The binder covered a mostly helical patch, bordered by strands and loops, on a nonstructural protein from unclassified Microviridae. The target sequence may represent one domain of that protein, and the binder was a 64-residue minibinder that approached it with two helices.

Target sequence: MSKKVIVTVRDTKAEAYFSPLFVRSKGEAIRSFADEVNNKDNSIIGQHPEDFHLVYLGTFDEGTAQFELADAPVALARGLDLVRSTE

Starting binder sequence: SKERKEAILEIKREVIPTMLKLERKAIKKAKKQGKSKAEIDAIRQKYDAILDKKLDIFQELLKQ

The predicted pose of the binder on its target:
């Protein structure tokens, strides 16, 4: 049985969240977010990484159609912390 | 304590980028070796799983 991890990005300036995404793991989510942070063309996240945080919301079980949500969003990474220094 | 929690967060801020750098190096090497897209995706999934385990450890330490 497969559980998907539910993540989103918080825009700390707007105090709002992007639409949620379903991914295979928190590690995949961090890798994808780090790539977005460092690949700046036409990405507001890459243009202003200090404004965006990756957060975990819970899981979705594809075998039962059940959500298991965290009580509140859980910070996984800040965009600022994932900016590569050798650009 | 607050000081302990901040120390754990500081370690996490170093460990996560380090693991991402190791993955990028492994992918670059695999591309130079002519690995297929499927083989490269398998390497990514391996590193993603390692990151996932480390995140679980950090979350558990932060509860204490």
């Amino acid at each position: 049985m497969s559980k998907k991890v539910i993540v989103t990005v918080r825009d700390t300036k707007a105090e709002a969240y992007f639409s949620p995404l379903f991914v295979r793991s928190k590690g995949e989510a961090i890798r994808s977010f780090a790539d977005e942070v460092n690949n700046k063309d036409n990405s507001i996240i890459g243009q202003h990484p200090e404004d965006f945080h990756l957060v975990y919301l819970g899981t979705f079980d594809e075998g039962t159609a059940q959500f298991e949500l965290a009580d509140a969003p859980v910070a996984l990474a800040r965009g600022l912390d994932l900016v590569r220094s050798t650009e | 304590s607050k000081e302990r929690k901040e120390a754990i967060l500081e370690i996490k801020r170093e460990v996560i980028p380090t693991m991402l750098k190791l993955e990028r190096k492994a992918i670059k090497k695999a591309k130079k070796q002519g690995k297929s897209k499927a083989e490269i995706d398998a390497i990514r999934q391996k590193y993603d799983a390692i990151l996932d385990k480390k995140l679980d450890i950090f979350q558990e330490l932060l509860k204490q």

In the starting design, binder I16, L20, L51 and L55 lay against the target helix carrying G27 and I30. Around them, binder E23 and D48 formed salt bridges with target R31, binder D56 with target K26, and binder R13 with target D81. All structures and mutation effects were computed by modelling the complex, not measured. Each variant was made from, and compared with, the best design up to that point, called the reference. Mutated positions always belonged to the binder.

Changing R to L at position 24, in the first helix, reduced predicted binding. The arginine had packed against target R84 despite their shared positive charge, and leucine still touched that residue. Removing the apparent repulsion therefore brought no benefit, and the starting design remained the reference.

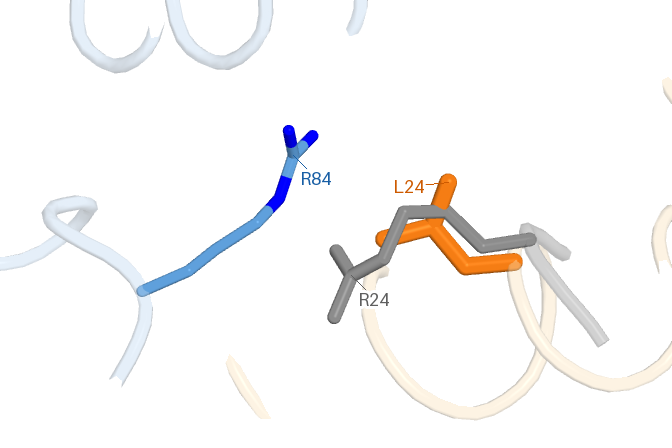
R to L at position 24 beside target R84, with the old side chain in gray, the new one in orange and the target in blue. Only one of the repeated predictions is pictured each time, with dashes for its possible hydrogen bonds; the text counts only contacts that most of the models share.

D to L at position 48, in the second helix, was predicted to be harmless. Leucine stayed against target G27 and E28 and replaced the salt bridge to target R31 with packing. Elsewhere, binder R24 gained a salt bridge to target E87 and binder Q45 a hydrogen bond to target E28, while hydrogen bonds to the target backbone at L76 and K26 disappeared and binder L51 left target G27. Gains and losses may have cancelled, and the mutation was not kept.

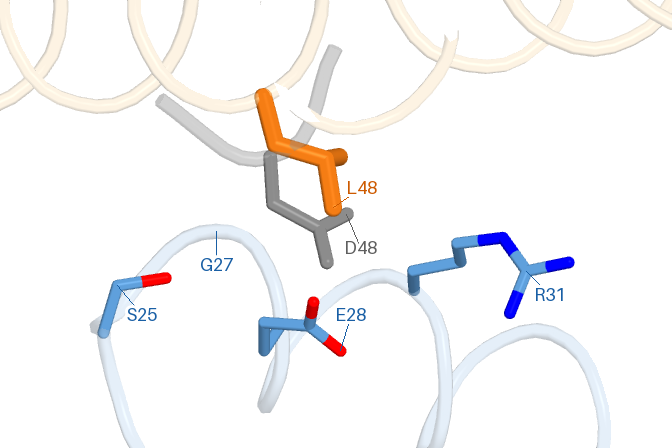
D to L at position 48, with target S25, G27, E28 and R31.

A variant combining R to L at position 24 with D to E at position 56 was predicted to bind worse. Leucine again touched target R84, but the longer glutamate did not maintain the salt bridge to target K26, and binder D52 stopped packing against that lysine. Since the leucine alone had been harmful, no separate cost could be assigned to the glutamate.

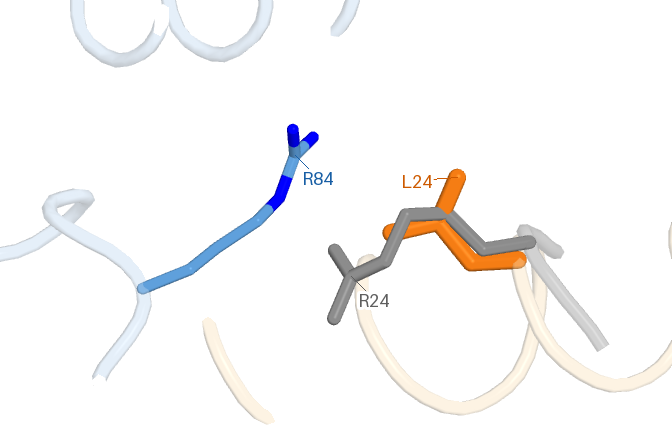
R to L at position 24, next to target R84.

D to L at position 52 was strongly disfavored by the calculation. The aspartate, in the second helix, had rested against target S25 and K26 and hydrogen-bonded to the backbone of target K26 and G27. The variant could not be placed reliably on the target. Backbone amides at the start of a helix generally welcome a hydrogen-bond acceptor, and leucine's lack of one was a plausible cause.

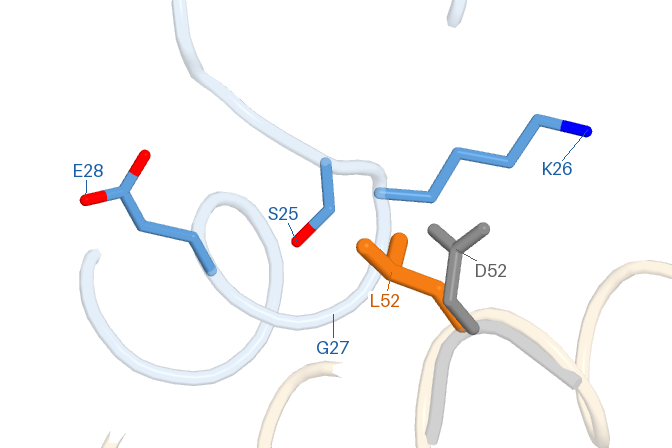
D to L at position 52, overlaid on the reference pose, with target S25, K26, G27 and E28.

With R to K at position 13, predicted binding was essentially unchanged. This first-helix residue remained near the positive charge of target R78 and still touched target D81, but lost its packing with the former and its salt bridge with the latter. Those interactions seemed dispensable, although the reference kept its arginine.

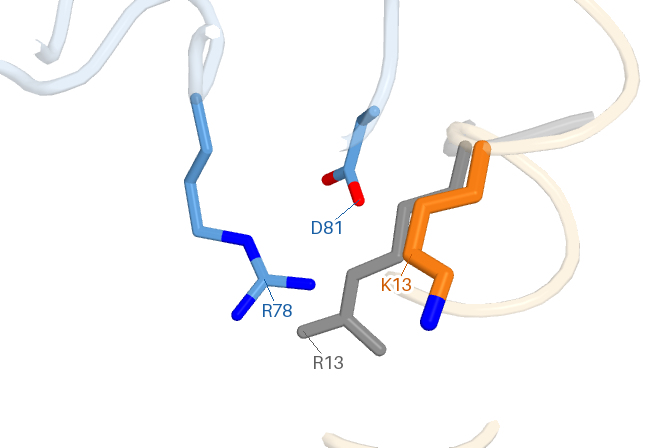
R to K at position 13, with target R78 and D81.

Q to H at position 45 was neither favored nor disfavored. The glutamine, in the second helix, had packed against R24 in a target loop, and histidine preserved that contact while adding a hydrogen bond to it. The extra bond gave no evident advantage, and the mutation was not adopted.

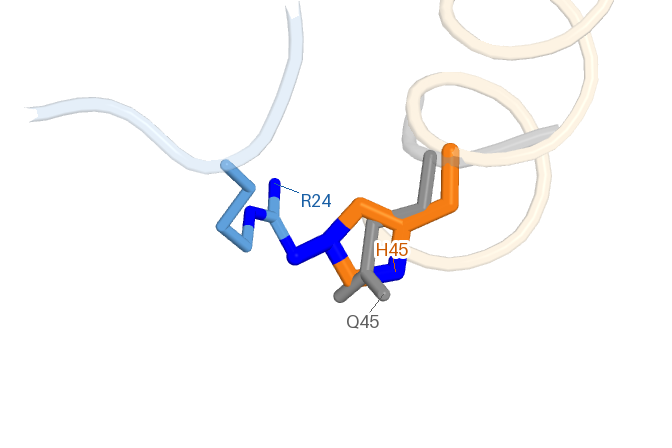
Q to H at position 45, beside target R24.

D to Q at position 48 greatly reduced predicted binding. Glutamine still lay against target G27 and E28 but exchanged the salt bridge for hydrogen bonds to target S25 and R31. Binder D52 also gained a hydrogen bond to target S25, whereas binder K12 lost its bond to target L76 and binder R13 disengaged from target D81. Neutral leucine had been tolerated here, so loss of charge alone was an unlikely explanation. The new bonds may instead have shifted the binder at the expense of its first helix.

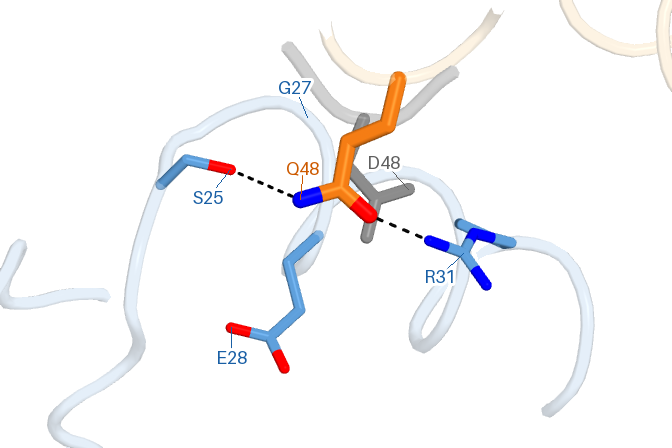
D to Q at position 48, among target S25, G27, E28 and R31.

L to F at position 20 was predicted to be very harmful. The leucine had reached from the first helix to target I30 and R31, and with phenylalanine no dependable arrangement of the complex emerged. The rigid aromatic ring was probably too bulky for this space.

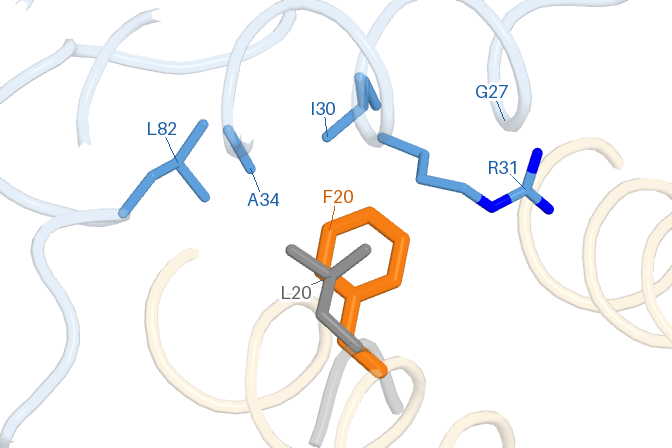
L to F at position 20, with target G27, I30, R31, A34 and L82.

The calculation disfavored R to K at position 24. Lysine kept a positive charge near target R84 but no longer packed against it. Because leucine had retained packing and also fared worse, the preference may have reflected arginine's reach or its flat guanidinium group, which can stack with another arginine.

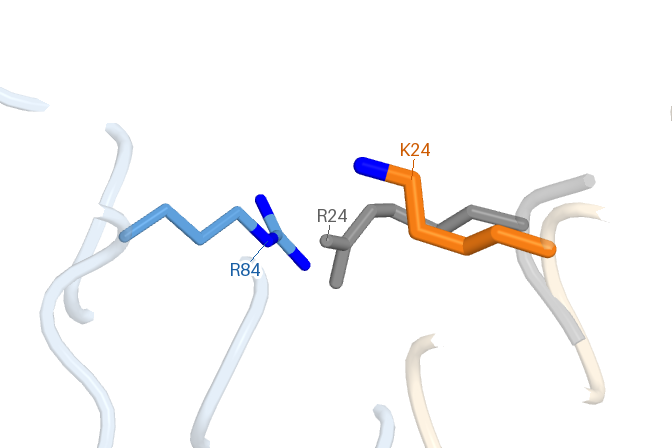
R to K at position 24, beside target R84.

Together, K to E at position 12 and R to F at position 24 sharply reduced predicted binding. In the reference, the lysine had donated a hydrogen bond to the backbone of target L76 and the arginine had touched target R84. Glutamate cannot normally act as such a donor, but the variant's placement was uncertain and the two effects could not be separated.

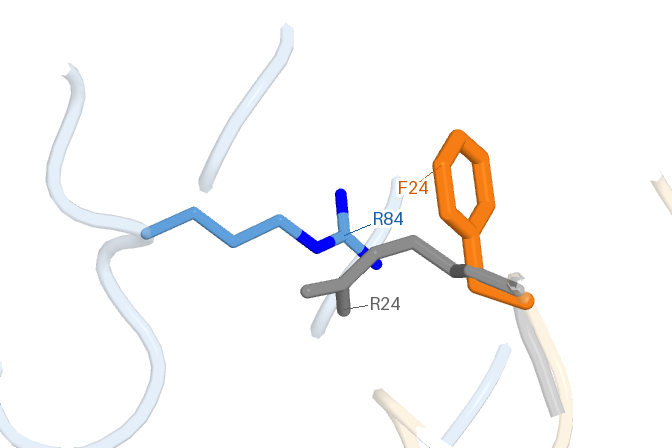
R to F at position 24, with target R84.

D to H at position 52 improved predicted binding. Histidine retained the packing against target S25 and K26 and the hydrogen bond to the K26 backbone, though not the bond to G27. Its ring may have offered a broader packing surface than aspartate while preserving the hydrogen bonding that leucine could not supply. This variant became the reference.

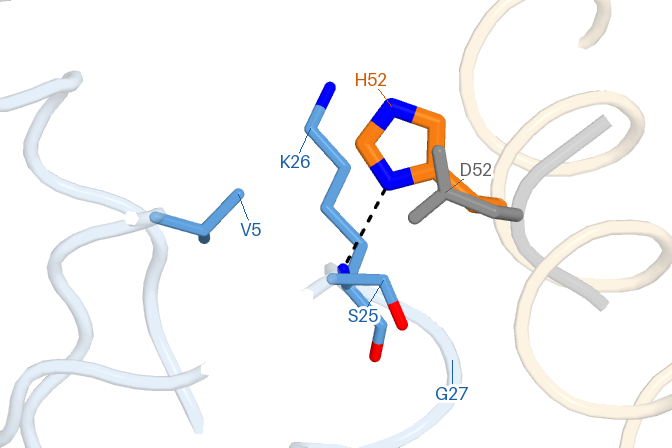
D to H at position 52, with target V5, S25, K26 and G27.

A variant carrying L to F at position 20 and R to K at position 24 was predicted to bind far worse than the new reference. The original residues had contacted target I30, R31 and R84, and the model was too uncertain to assign contacts to their replacements. Each mutation had been harmful alone in the starting design, and binder H52 did not rescue the pair.

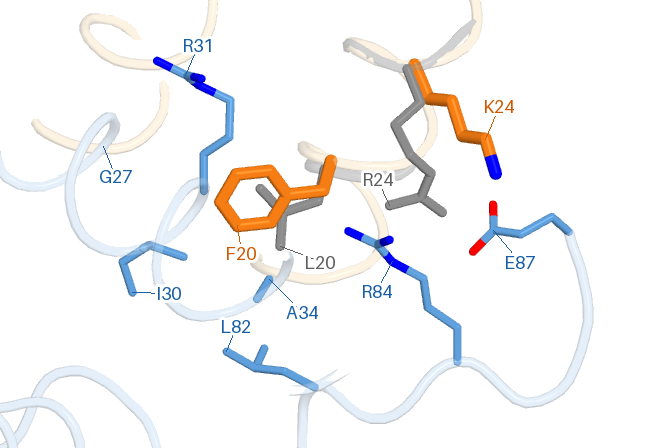
L to F at position 20 and R to K at position 24, overlaid on the reference pose, with target residues including I30, R31 and R84.

R to H at position 13 with Q to Y at position 59 was heavily disfavored. The arginine had rested against target D81, while the glutamine, late in the second helix, had only grazed target V74. No well-defined binding mode was obtained. Tyrosine may have crowded the target strand, or histidine may have been a poorer substitute than lysine, but neither was tested alone.

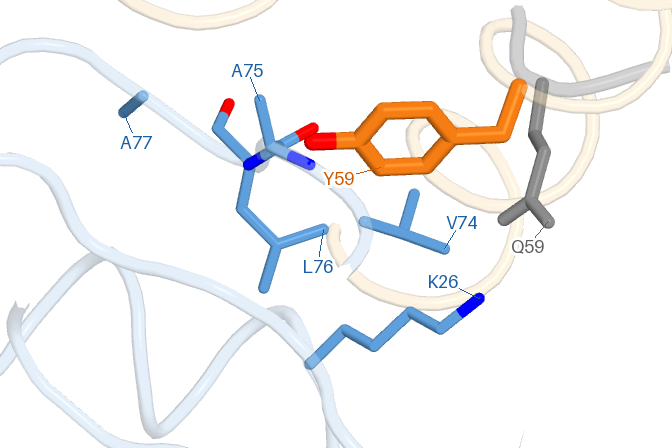
Q to Y at position 59, overlaid on the reference pose, with target K26, V74, A75, L76 and A77.

R to Y at position 44, in the second helix, greatly reduced predicted binding. Tyrosine kept the packing against target R31 and removed a positive charge beside it. However, binder L20 lost contact with target R31, binder L51 with target G27, and binder D48 with target E28, as D48 gained a hydrogen bond to target S25. This loosening at the centre may have outweighed any local benefit, and the reference was retained.

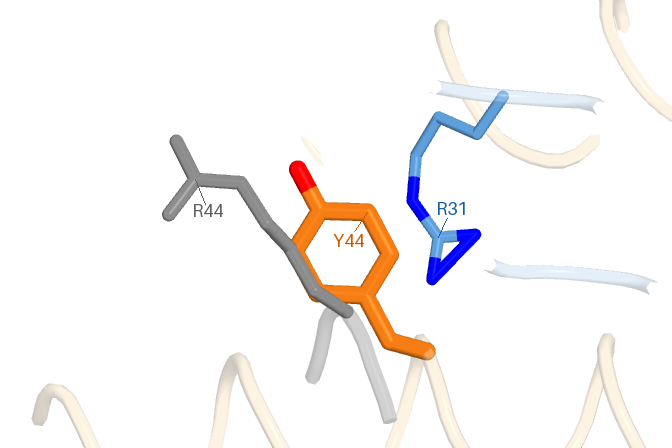
R to Y at position 44, beside target R31.

Pairing I to M at position 16 with L to G at position 55 was predicted to be severely harmful. Both original side chains had packed against target I30, one from each helix, and the leucine had also met target K26. The variant had no trustworthy position on the target. Glycine removes a side chain and tends to destabilize helices, which made it a likely cause, although methionine could also have contributed.

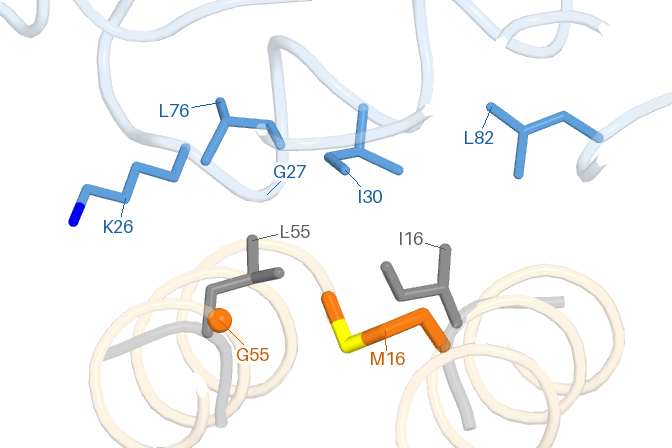
I to M at position 16 and L to G at position 55, overlaid on the reference pose, with target K26, G27, I30, L76 and L82.

P to K at position 17 together with I to V at position 27 was favored by the calculation. The proline had brushed target D81 and L82, the lysine brushed only D81, and position 27 made no consistent target contact in either form. The contacts thus did not explain the gain. Replacing proline may have regularized the first helix, but neither mutation was isolated. Both joined H52 in the new reference.

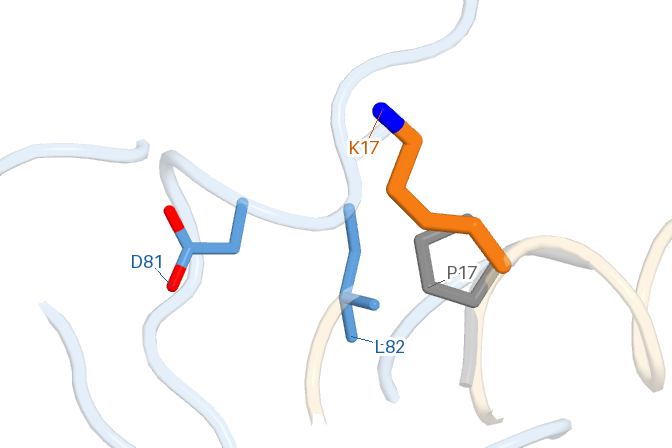
P to K at position 17, with target D81 and L82.

With D to N at position 41 and L to Q at position 51, predicted binding was much reduced. The aspartate's salt bridge to target R24 and the leucine's packing against target G27 and I30 both dwindled to marginal contact. Binder I16, Q45 and D48 also separated from target I30, R24 and E28, respectively, while D48 acquired a hydrogen bond to target S25. The lost charge pair, a polar group in the hydrophobic centre, or both could have been responsible.

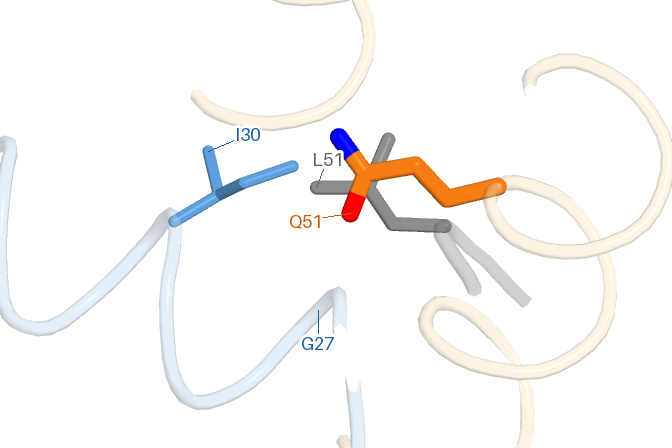
L to Q at position 51, with target G27 and I30.

R to Y at position 44, now made in the reference containing K17 and V27, was predicted to be helpful and was kept. As before, tyrosine packed against target R31 without the arginine's like charge, but this time no contacts were lost elsewhere. The altered first helix may have let the binder accommodate the ring without disturbing the centre of the interface.

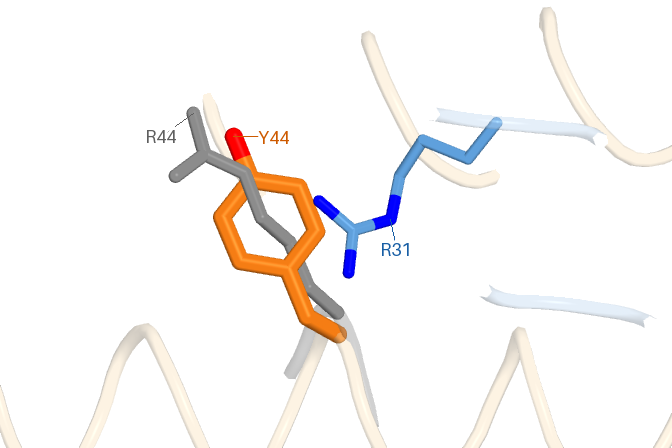
R to Y at position 44, with target R31.

That variant was the best overall and was predicted to bind far better than the starting design, with a confidently modelled interface. It carried P to K at position 17, I to V at position 27, R to Y at position 44 and D to H at position 52.

Final binder sequence: SKERKEAILEIKREVIKTMLKLERKAVKKAKKQGKSKAEIDAIYQKYDAILHKKLDIFQELLKQ

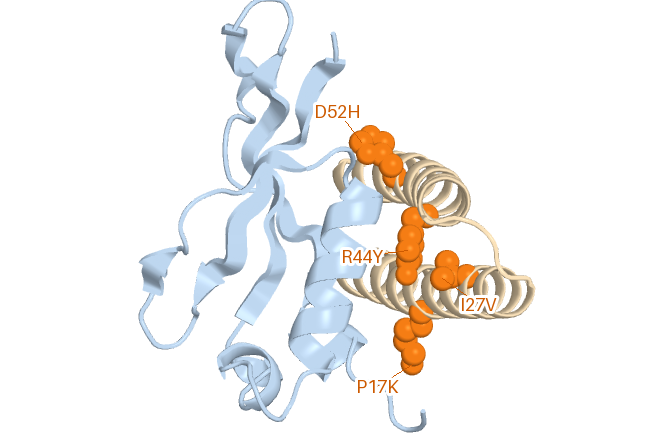
The whole final complex, with the target in pale blue, the binder in pale orange and the side chains that differ from the start as orange spheres.

Overall, the predictions favored a binder that covered target G27 and I30 with aliphatic side chains at positions 16, 20, 51 and 55. Phenylalanine at position 20 was strongly disfavored, as were the paired mutations that put glutamine at 51 or glycine at 55. At position 52, the calculation preferred a residue able to hydrogen-bond to the backbone at the start of the target helix, with histidine ahead of aspartate and leucine far behind. Opposite target R84, arginine at position 24 was preferred to leucine or lysine.

Around this centre, the best design retained acidic residues facing the target's basic ones: binder E23 and D48 at target R31, binder D41 at target R24, and binder D56 at target K26. Not every salt bridge appeared necessary, since lysine at position 13 and leucine at 48 were tolerated, although glutamine at 48 was one to avoid. Lysine at 17 and valine at 27 were favored as a pair, and tyrosine at 44 improved predicted binding only once that pair was present.